The binder covered a patch of loops and one short helix on the ubiquitin-like protein ATG12 from Triparma laevis, where aromatic side chains lay among charged ones and exposed backbone. All structures and binding outcomes described here were computed, and none was measured.

Target sequence: MSEAASSSTPPAPPPNPPDPKVKIYLMPVGSAPILKRSKFKVSASSPWSQLVMFVRKQLALAPDASLHLYLGSAFSPNMDEQVGGLSECFRVGEELQVQYSIQEAWG

Starting minibinder, 90 residues: QKVRREENLRALRRLISQILHQIQRAIRKIAREGKKTKKNKRNIRRKIRRAIRRFDRMARKYGVDPRIVEKAKKIMERFISRLLRALESQ

The two are predicted to dock like this:
């Protein structure tokens, strides 16, 4: 029984925390319905598409209904962008402010 | 406190929005008018390169964390690539 051979490895840094969370603030634009809850935490590793699907579900949208999510005035990230990276680049204070619209904001 | 850093980040975000809006508008105009010539495509790519260099220069001037700058550049480049792909397919 010789299980004492692991002392030669350098100590690991502190354990990584669980997947970090990003605070999201959802804001309606135009005629978009107001959500009952506008603030959420999502995993930083979540893709933008997951946020789009979440909002679509919360609004009970028909499958062919339009929904557009934006950062800033008109920037709609690609669906595979990770929310954590978007937050680091575009957050306002401690929250990623995300506009949602039933019609295209770019006109 | 952190007011100066917040102002610099807001300025950088406005620059991103301005760049993406201008590029998107330019690409959509070429697509709508059917002017997908090699010269026009070359010109739009040159415009994109200049815009990314300007972004990089301003981000360094504002003292933004290089890791954040690199992430923002990648995000912008992926967005622009999506727009260019749509132009090529239509």
């Amino acid at each position: 029984m010789s299980e004492a051979a692991s002392s030669s490895t350098p100590p690991a840094p502190p354990p990584n925390p669980p997947d970090p969370k990003v605070k999201i603030y959802l804001m309606p634009v135009g005629s978009a319905p107001i959500l009952k809850r506008s603030k959420f935490k999502v995993s930083a590793s979540s893709p933008w598409s997951q946020l789009v699907m979440f909002v679509r579900k919360q609004l009970a949208l028909a499958p062919d209904a339009s929904l557009h999510l934006y950062l800033g005035s008109a920037f709609s990230p690609n669906m595979d962008e990770q929310v954590g990276g978007l937050s680091e680049c575009f957050r306002v204070g401690e929250e990623l402010q995300v506009q949602y619209s039933i019609q295209e904001a770019w006109g | 406190q952190k007011v100066r850093r917040e102002e610099n980040l807001r300025a950088l975000r406005r620059l991103i929005s301005q760049i993406l809006h201008q590029i998107q508008r330019a690409i959509r105009k070429i697509a709508r008018e059917g002017k997908k010539t090699k010269k026009n495509k070359r010109n739009i790519r040159r415009k994109i390169r200049r815009a990314i260099r300007r972004f990089d220069r301003m981000a360094r001037k504002y003292g933004v964390d290089p890791r954040i700058v690199e992430k923002a550049k990648k995000i912008m480049e992926r967005f622009i690539s999506r727009l260019l792909r749509a132009l090529e397919s239509q």

The binder met this surface with its first and third helices. Each round made one or more swaps in the parent, the best design up to that point.

Given L20V in the first round, the model expected essentially unaltered binding. On helix 1, valine rested against the target's Phe75 as leucine had, suggesting that this contact tolerated a shorter hydrophobic side chain. The parent kept Leu20.

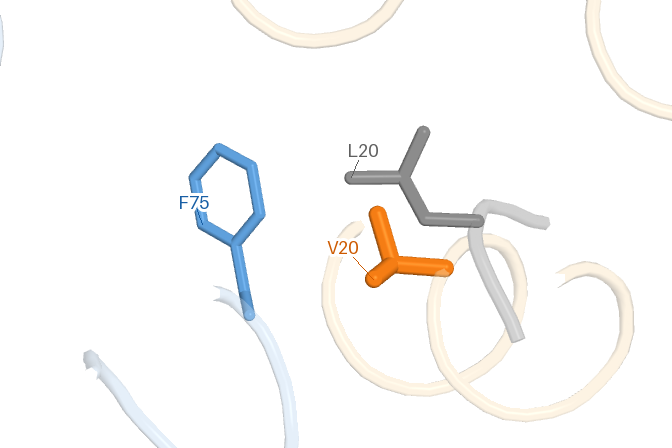
L20V beside Phe75, with the old side chain in gray, the new one in orange and the target in blue. Each close-up shows one of several predicted models, with close polar atoms joined by dashes; the discussion ignores those that don't recur across predictions.

When the binder underwent E6Y, A72Q and F79E, its complex was predicted to form far less readily. Its Glu6 had lacked a steady partner, while Ala72 had touched the target's Cys89, and Phe79 its Phe75 and Ser76. The variant could not be placed reliably. A carboxylate against an aromatic ring was a plausible cause, though not an isolated one.

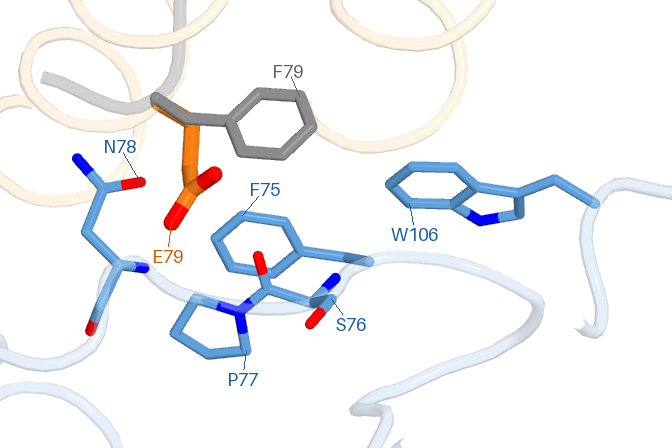
F79E laid onto the parent's pose, near target Phe75, Ser76 and Asn78.

I judged E6A, I16R and L20M together a heavy loser for predicted binding. The binder's Ile16 and Leu20 had covered the target's Phe90 and Phe75, respectively, and no dependable arrangement replaced theirs. Arg16 may have brought charge where shedding water was costly, although its companions could have contributed.

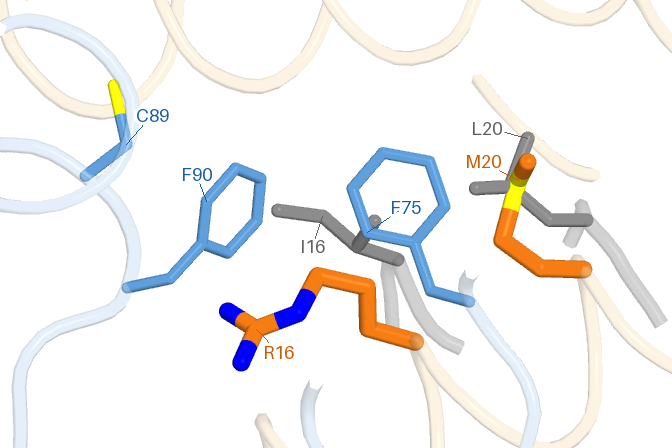
I16R and L20M with target Phe75, Cys89 and Phe90.

Consider K71R, I75K and F79R, which worsened modelled binding greatly. On helix 3, Lys71 had paired with the target's Glu88, Ile75 had nestled among its Phe75, Glu81, Leu86 and Phe90, and Phe79 had leaned on its Phe75 and Ser76. The variant found no convincing fit. Since K71R conserved charge, the charges replacing hydrophobic residues were the likelier culprits.

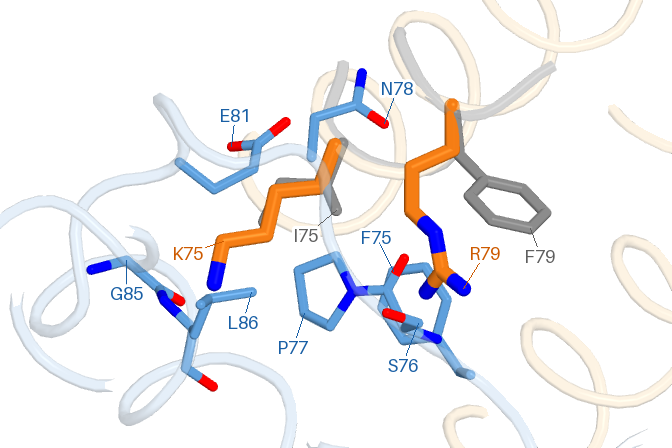
I75K and F79R laid onto the parent's pose, near target Phe75, Ser76, Glu81 and Leu86.

The computed affinity of the R10W, R28Y and I68K variant came out far behind the parent's. Trp10 gained a contact with the target's Val92, but Tyr28 lost the one arginine had made with Trp106. Ile68 had grazed the target's Glu88 and Cys89, whereas lysine grazed only Glu88. These modest shifts did not clearly explain so large a decline.

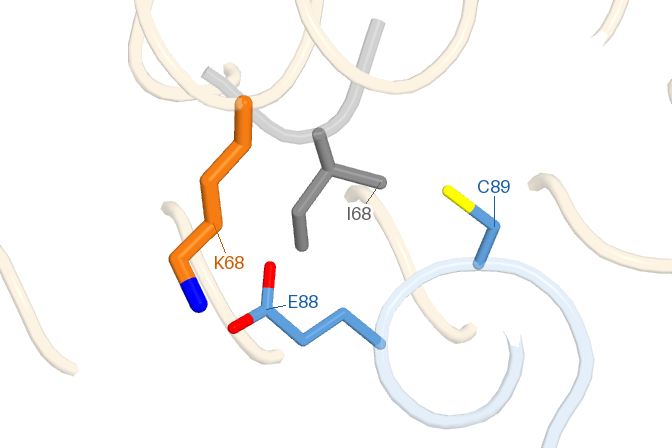
I68K beside target Glu88 and Cys89.

Given R10L, R13I and R82S, the model expected much the same binding, and the parent stayed. Ile13 still touched the target's Phe90 but surrendered arginine's hydrogen bonds to the Cys89 and Arg91 backbone. Leu10 reached Val92, Ser82 kept a hydrogen bond to Asn78, and the binder's unchanged Ser17 bonded to the backbone of Gly72 and Ala74. Gains and losses may have cancelled.

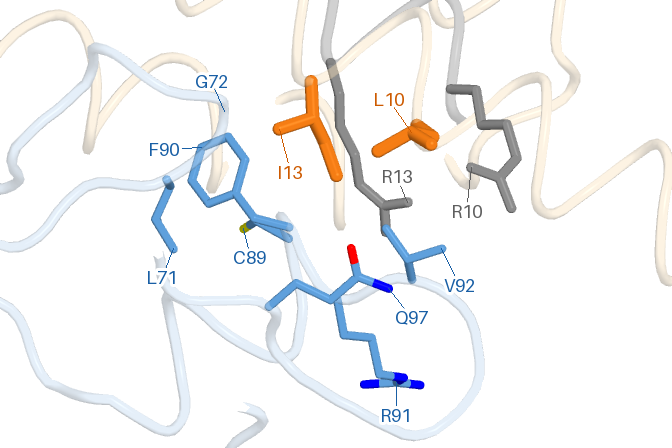
R13I and R10L with target Cys89, Phe90, Arg91 and Val92.

With L20F and I75S, the complex was predicted to form much less readily. Leu20 and Ile75 had approached the target's Phe75 from different helices, and the variant had no well-defined placement. Small, polar serine probably left a hydrophobic hollow unfilled, though crowding by Phe20 was also possible.

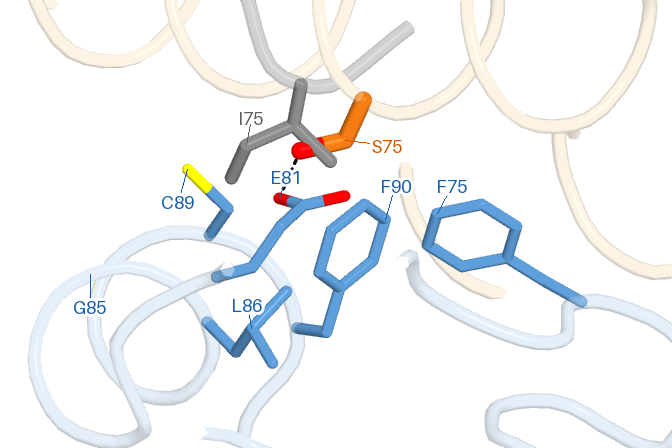
I75S among target Phe75, Glu81, Leu86 and Phe90.

I counted I75V a heavy loser for modelled binding. Valine preserved isoleucine's branching and nonpolar character with just one carbon fewer, yet the binder could no longer be positioned with confidence. The hollow lined by the target's Phe75, Leu86 and Phe90 apparently needed isoleucine's full reach.

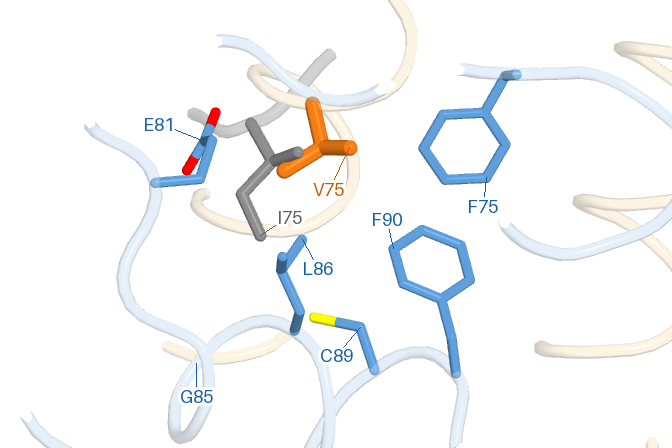
I75V among target Phe75, Glu81, Leu86 and Phe90.

Consider F79Y with R82G, which left predicted binding about where it was. Tyr79 held the target's Phe75 but not Ser76, while Gly82 gave up arginine's hydrogen bonds to Ser76 and Asn78. Either those bonds mattered little or tyrosine compensated. The pair was not adopted.

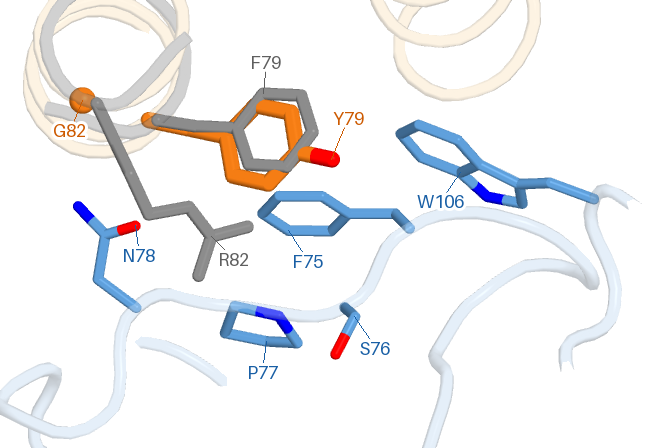
F79Y and R82G with target Phe75, Ser76 and Asn78.

The modelled affinity of the R82Y variant, set against the parent, came out behind. Arginine had hydrogen-bonded to the target's Ser76 backbone and Asn78, whereas tyrosine merely brushed Asn78. Since serine and glycine had been tolerated here in combinations, an awkwardly fitting ring may have mattered more than the lost bonds.

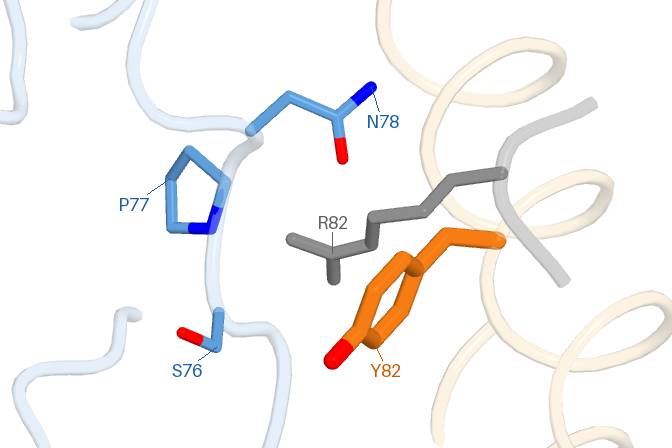
R82Y beside target Ser76, Pro77 and Asn78.

Given S17L and F79Y, the model expected improved binding, and this variant became the parent. On helix 1, Ser17 had lacked a lasting partner, but leucine spanned the target's Phe75 and Phe90. Tyr79 preserved phenylalanine's contacts with Phe75 and Ser76. Added hydrophobic burial was a reasonable explanation, although neither swap was tested alone.

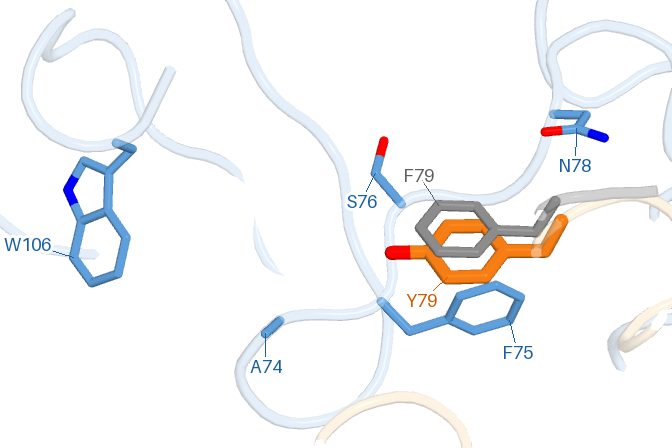
F79Y with target Ala74, Phe75, Ser76 and Asn78.

When the binder underwent A11V, its complex was predicted to form more readily, and the swap was carried forward. Neither residue steadily touched the target. Elsewhere, the binder's Glu6 gained a salt bridge to Arg91, Leu12 met Cys89 and Arg13 met Val92, while Ala72 left Cys89. Helix 1 may have settled differently, but no direct contact explained the gain.

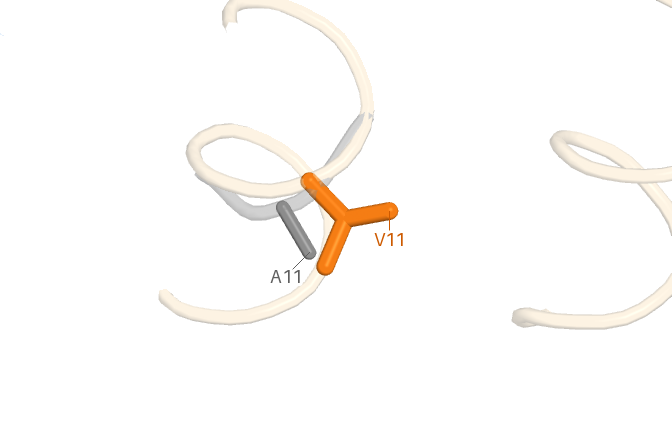
A11V, with no target residue near enough to be drawn.

I rated Y79K a loser for predicted binding, and Tyr79 stayed. Lysine still lay against the target's Phe75 and added a hydrogen bond to the Ser76 backbone. However, helix 1 lost its newly acquired contacts, while the binder's Lys71 and Ala72 met Cys89. A flexible, charged chain seemed a poor substitute for a broad ring.

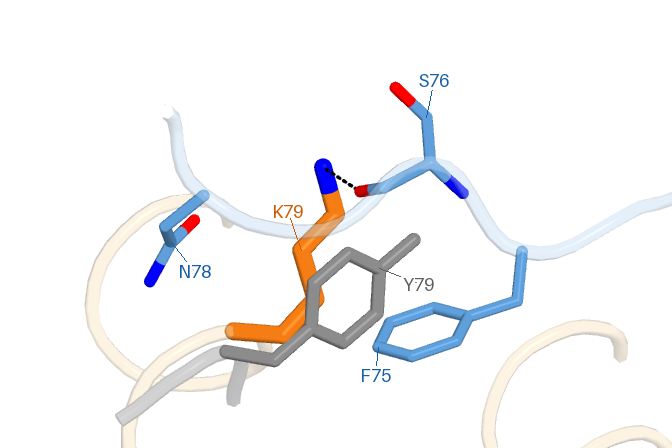
Y79K with target Phe75, Ser76 and Asn78.

Consider L9Q, L17Y and R82E, which improved computed binding and passed together into the parent. Leu9 had only skimmed the target, whereas glutamine hydrogen-bonded to the backbone of Glu88 and Cys89 and lay against Arg91. Tyr17 retained the target's Phe75 and Phe90, reached Leu71 and Gly72, and bonded to the Gly72 backbone. Glu82 touched Asn78 without arginine's hydrogen bonds, and the binder's Glu6 came near the like-charged Glu94. The new packing and backbone bonds plausibly outweighed those costs.

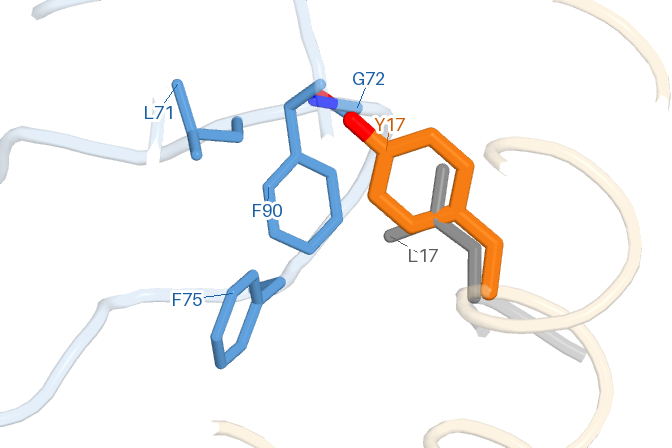
L17Y among target Leu71, Gly72, Phe75 and Phe90.

The predicted affinity of the K2R and R54K variant came out about even with the parent's, and neither swap was kept. Arg2 just reached the target's Glu94, where lysine had made no steady contact, and position 54 on helix 2 remained unengaged. Conserving charge outside the main interface apparently changed little.

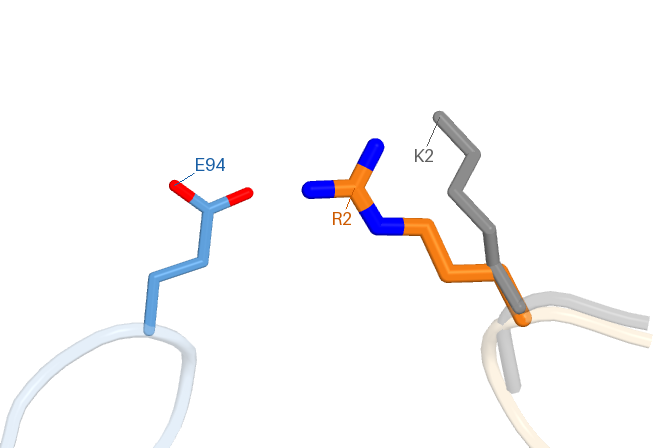
K2R near target Glu94.

Given R5F, R78L and Y79H, the model expected greatly diminished binding. Phe5 replaced a like-charge approach to the target's Arg91 with packing, but Leu78 forfeited the salt bridge to Glu81 and a backbone hydrogen bond to Asn78. His79 kept Phe75 and bonded to the Ser76 backbone. The binder's Glu6 also lost Arg91, and Gln9 its bond to Cys89. The broken polar links may have outweighed the gains, though no single swap could be blamed.

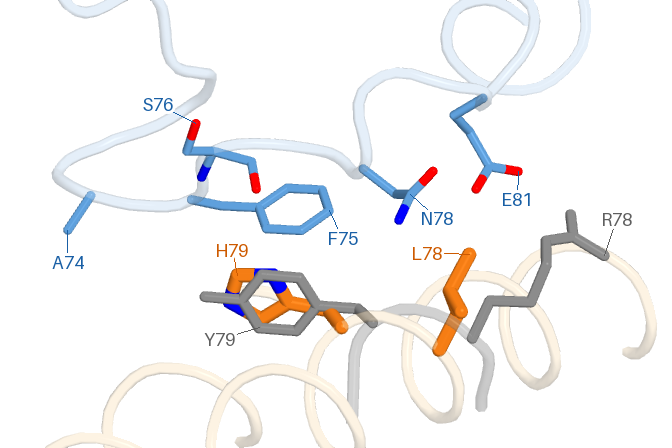
Y79H and R78L with target Phe75, Ser76, Asn78 and Glu81.

The best design was that of round fourteen, carrying L9Q, A11V, S17Y, F79Y and R82E relative to the start. It was predicted to bind far better than the starting binder, with a confidently modelled interface.

Final sequence: QKVRREENQRVLRRLIYQILHQIQRAIRKIAREGKKTKKNKRNIRRKIRRAIRRFDRMARKYGVDPRIVEKAKKIMERYISELLRALESQ

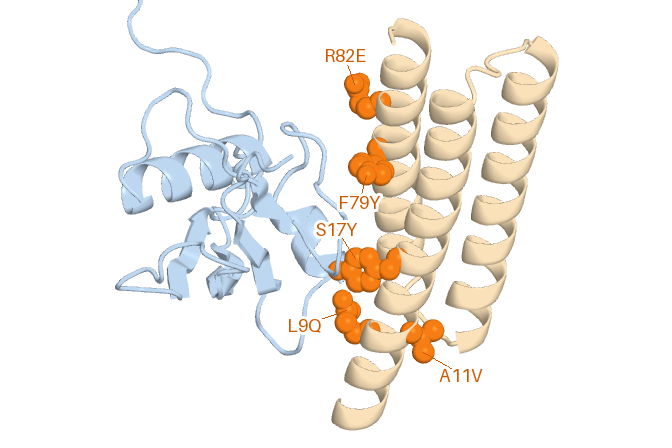
The whole final complex, with the target pale blue, the binder pale orange and side chains that differ from the start as orange spheres.

The predictions favored a hydrophobic center over the target's Phe75, Leu86 and Phe90, ringed by polar contacts. On the binder, that meant isoleucine at 75, nonpolar side chains at 16 and 20, phenylalanine or tyrosine at 79, and a large residue at 17, where tyrosine offered both packing and a hydrogen bond. Valine at 11 seemed to help indirectly. Around the rim, the best design used Gln9, Arg13 and Gln24 to bond to the target's backbone, and Glu6, Lys71 and Arg78 to pair with its Arg91, Glu88 and Glu81, respectively. The predictions disfavored shortening Ile75, lysine at 79, tyrosine at 82, and combinations that removed Arg78 or put charge into the hydrophobic center.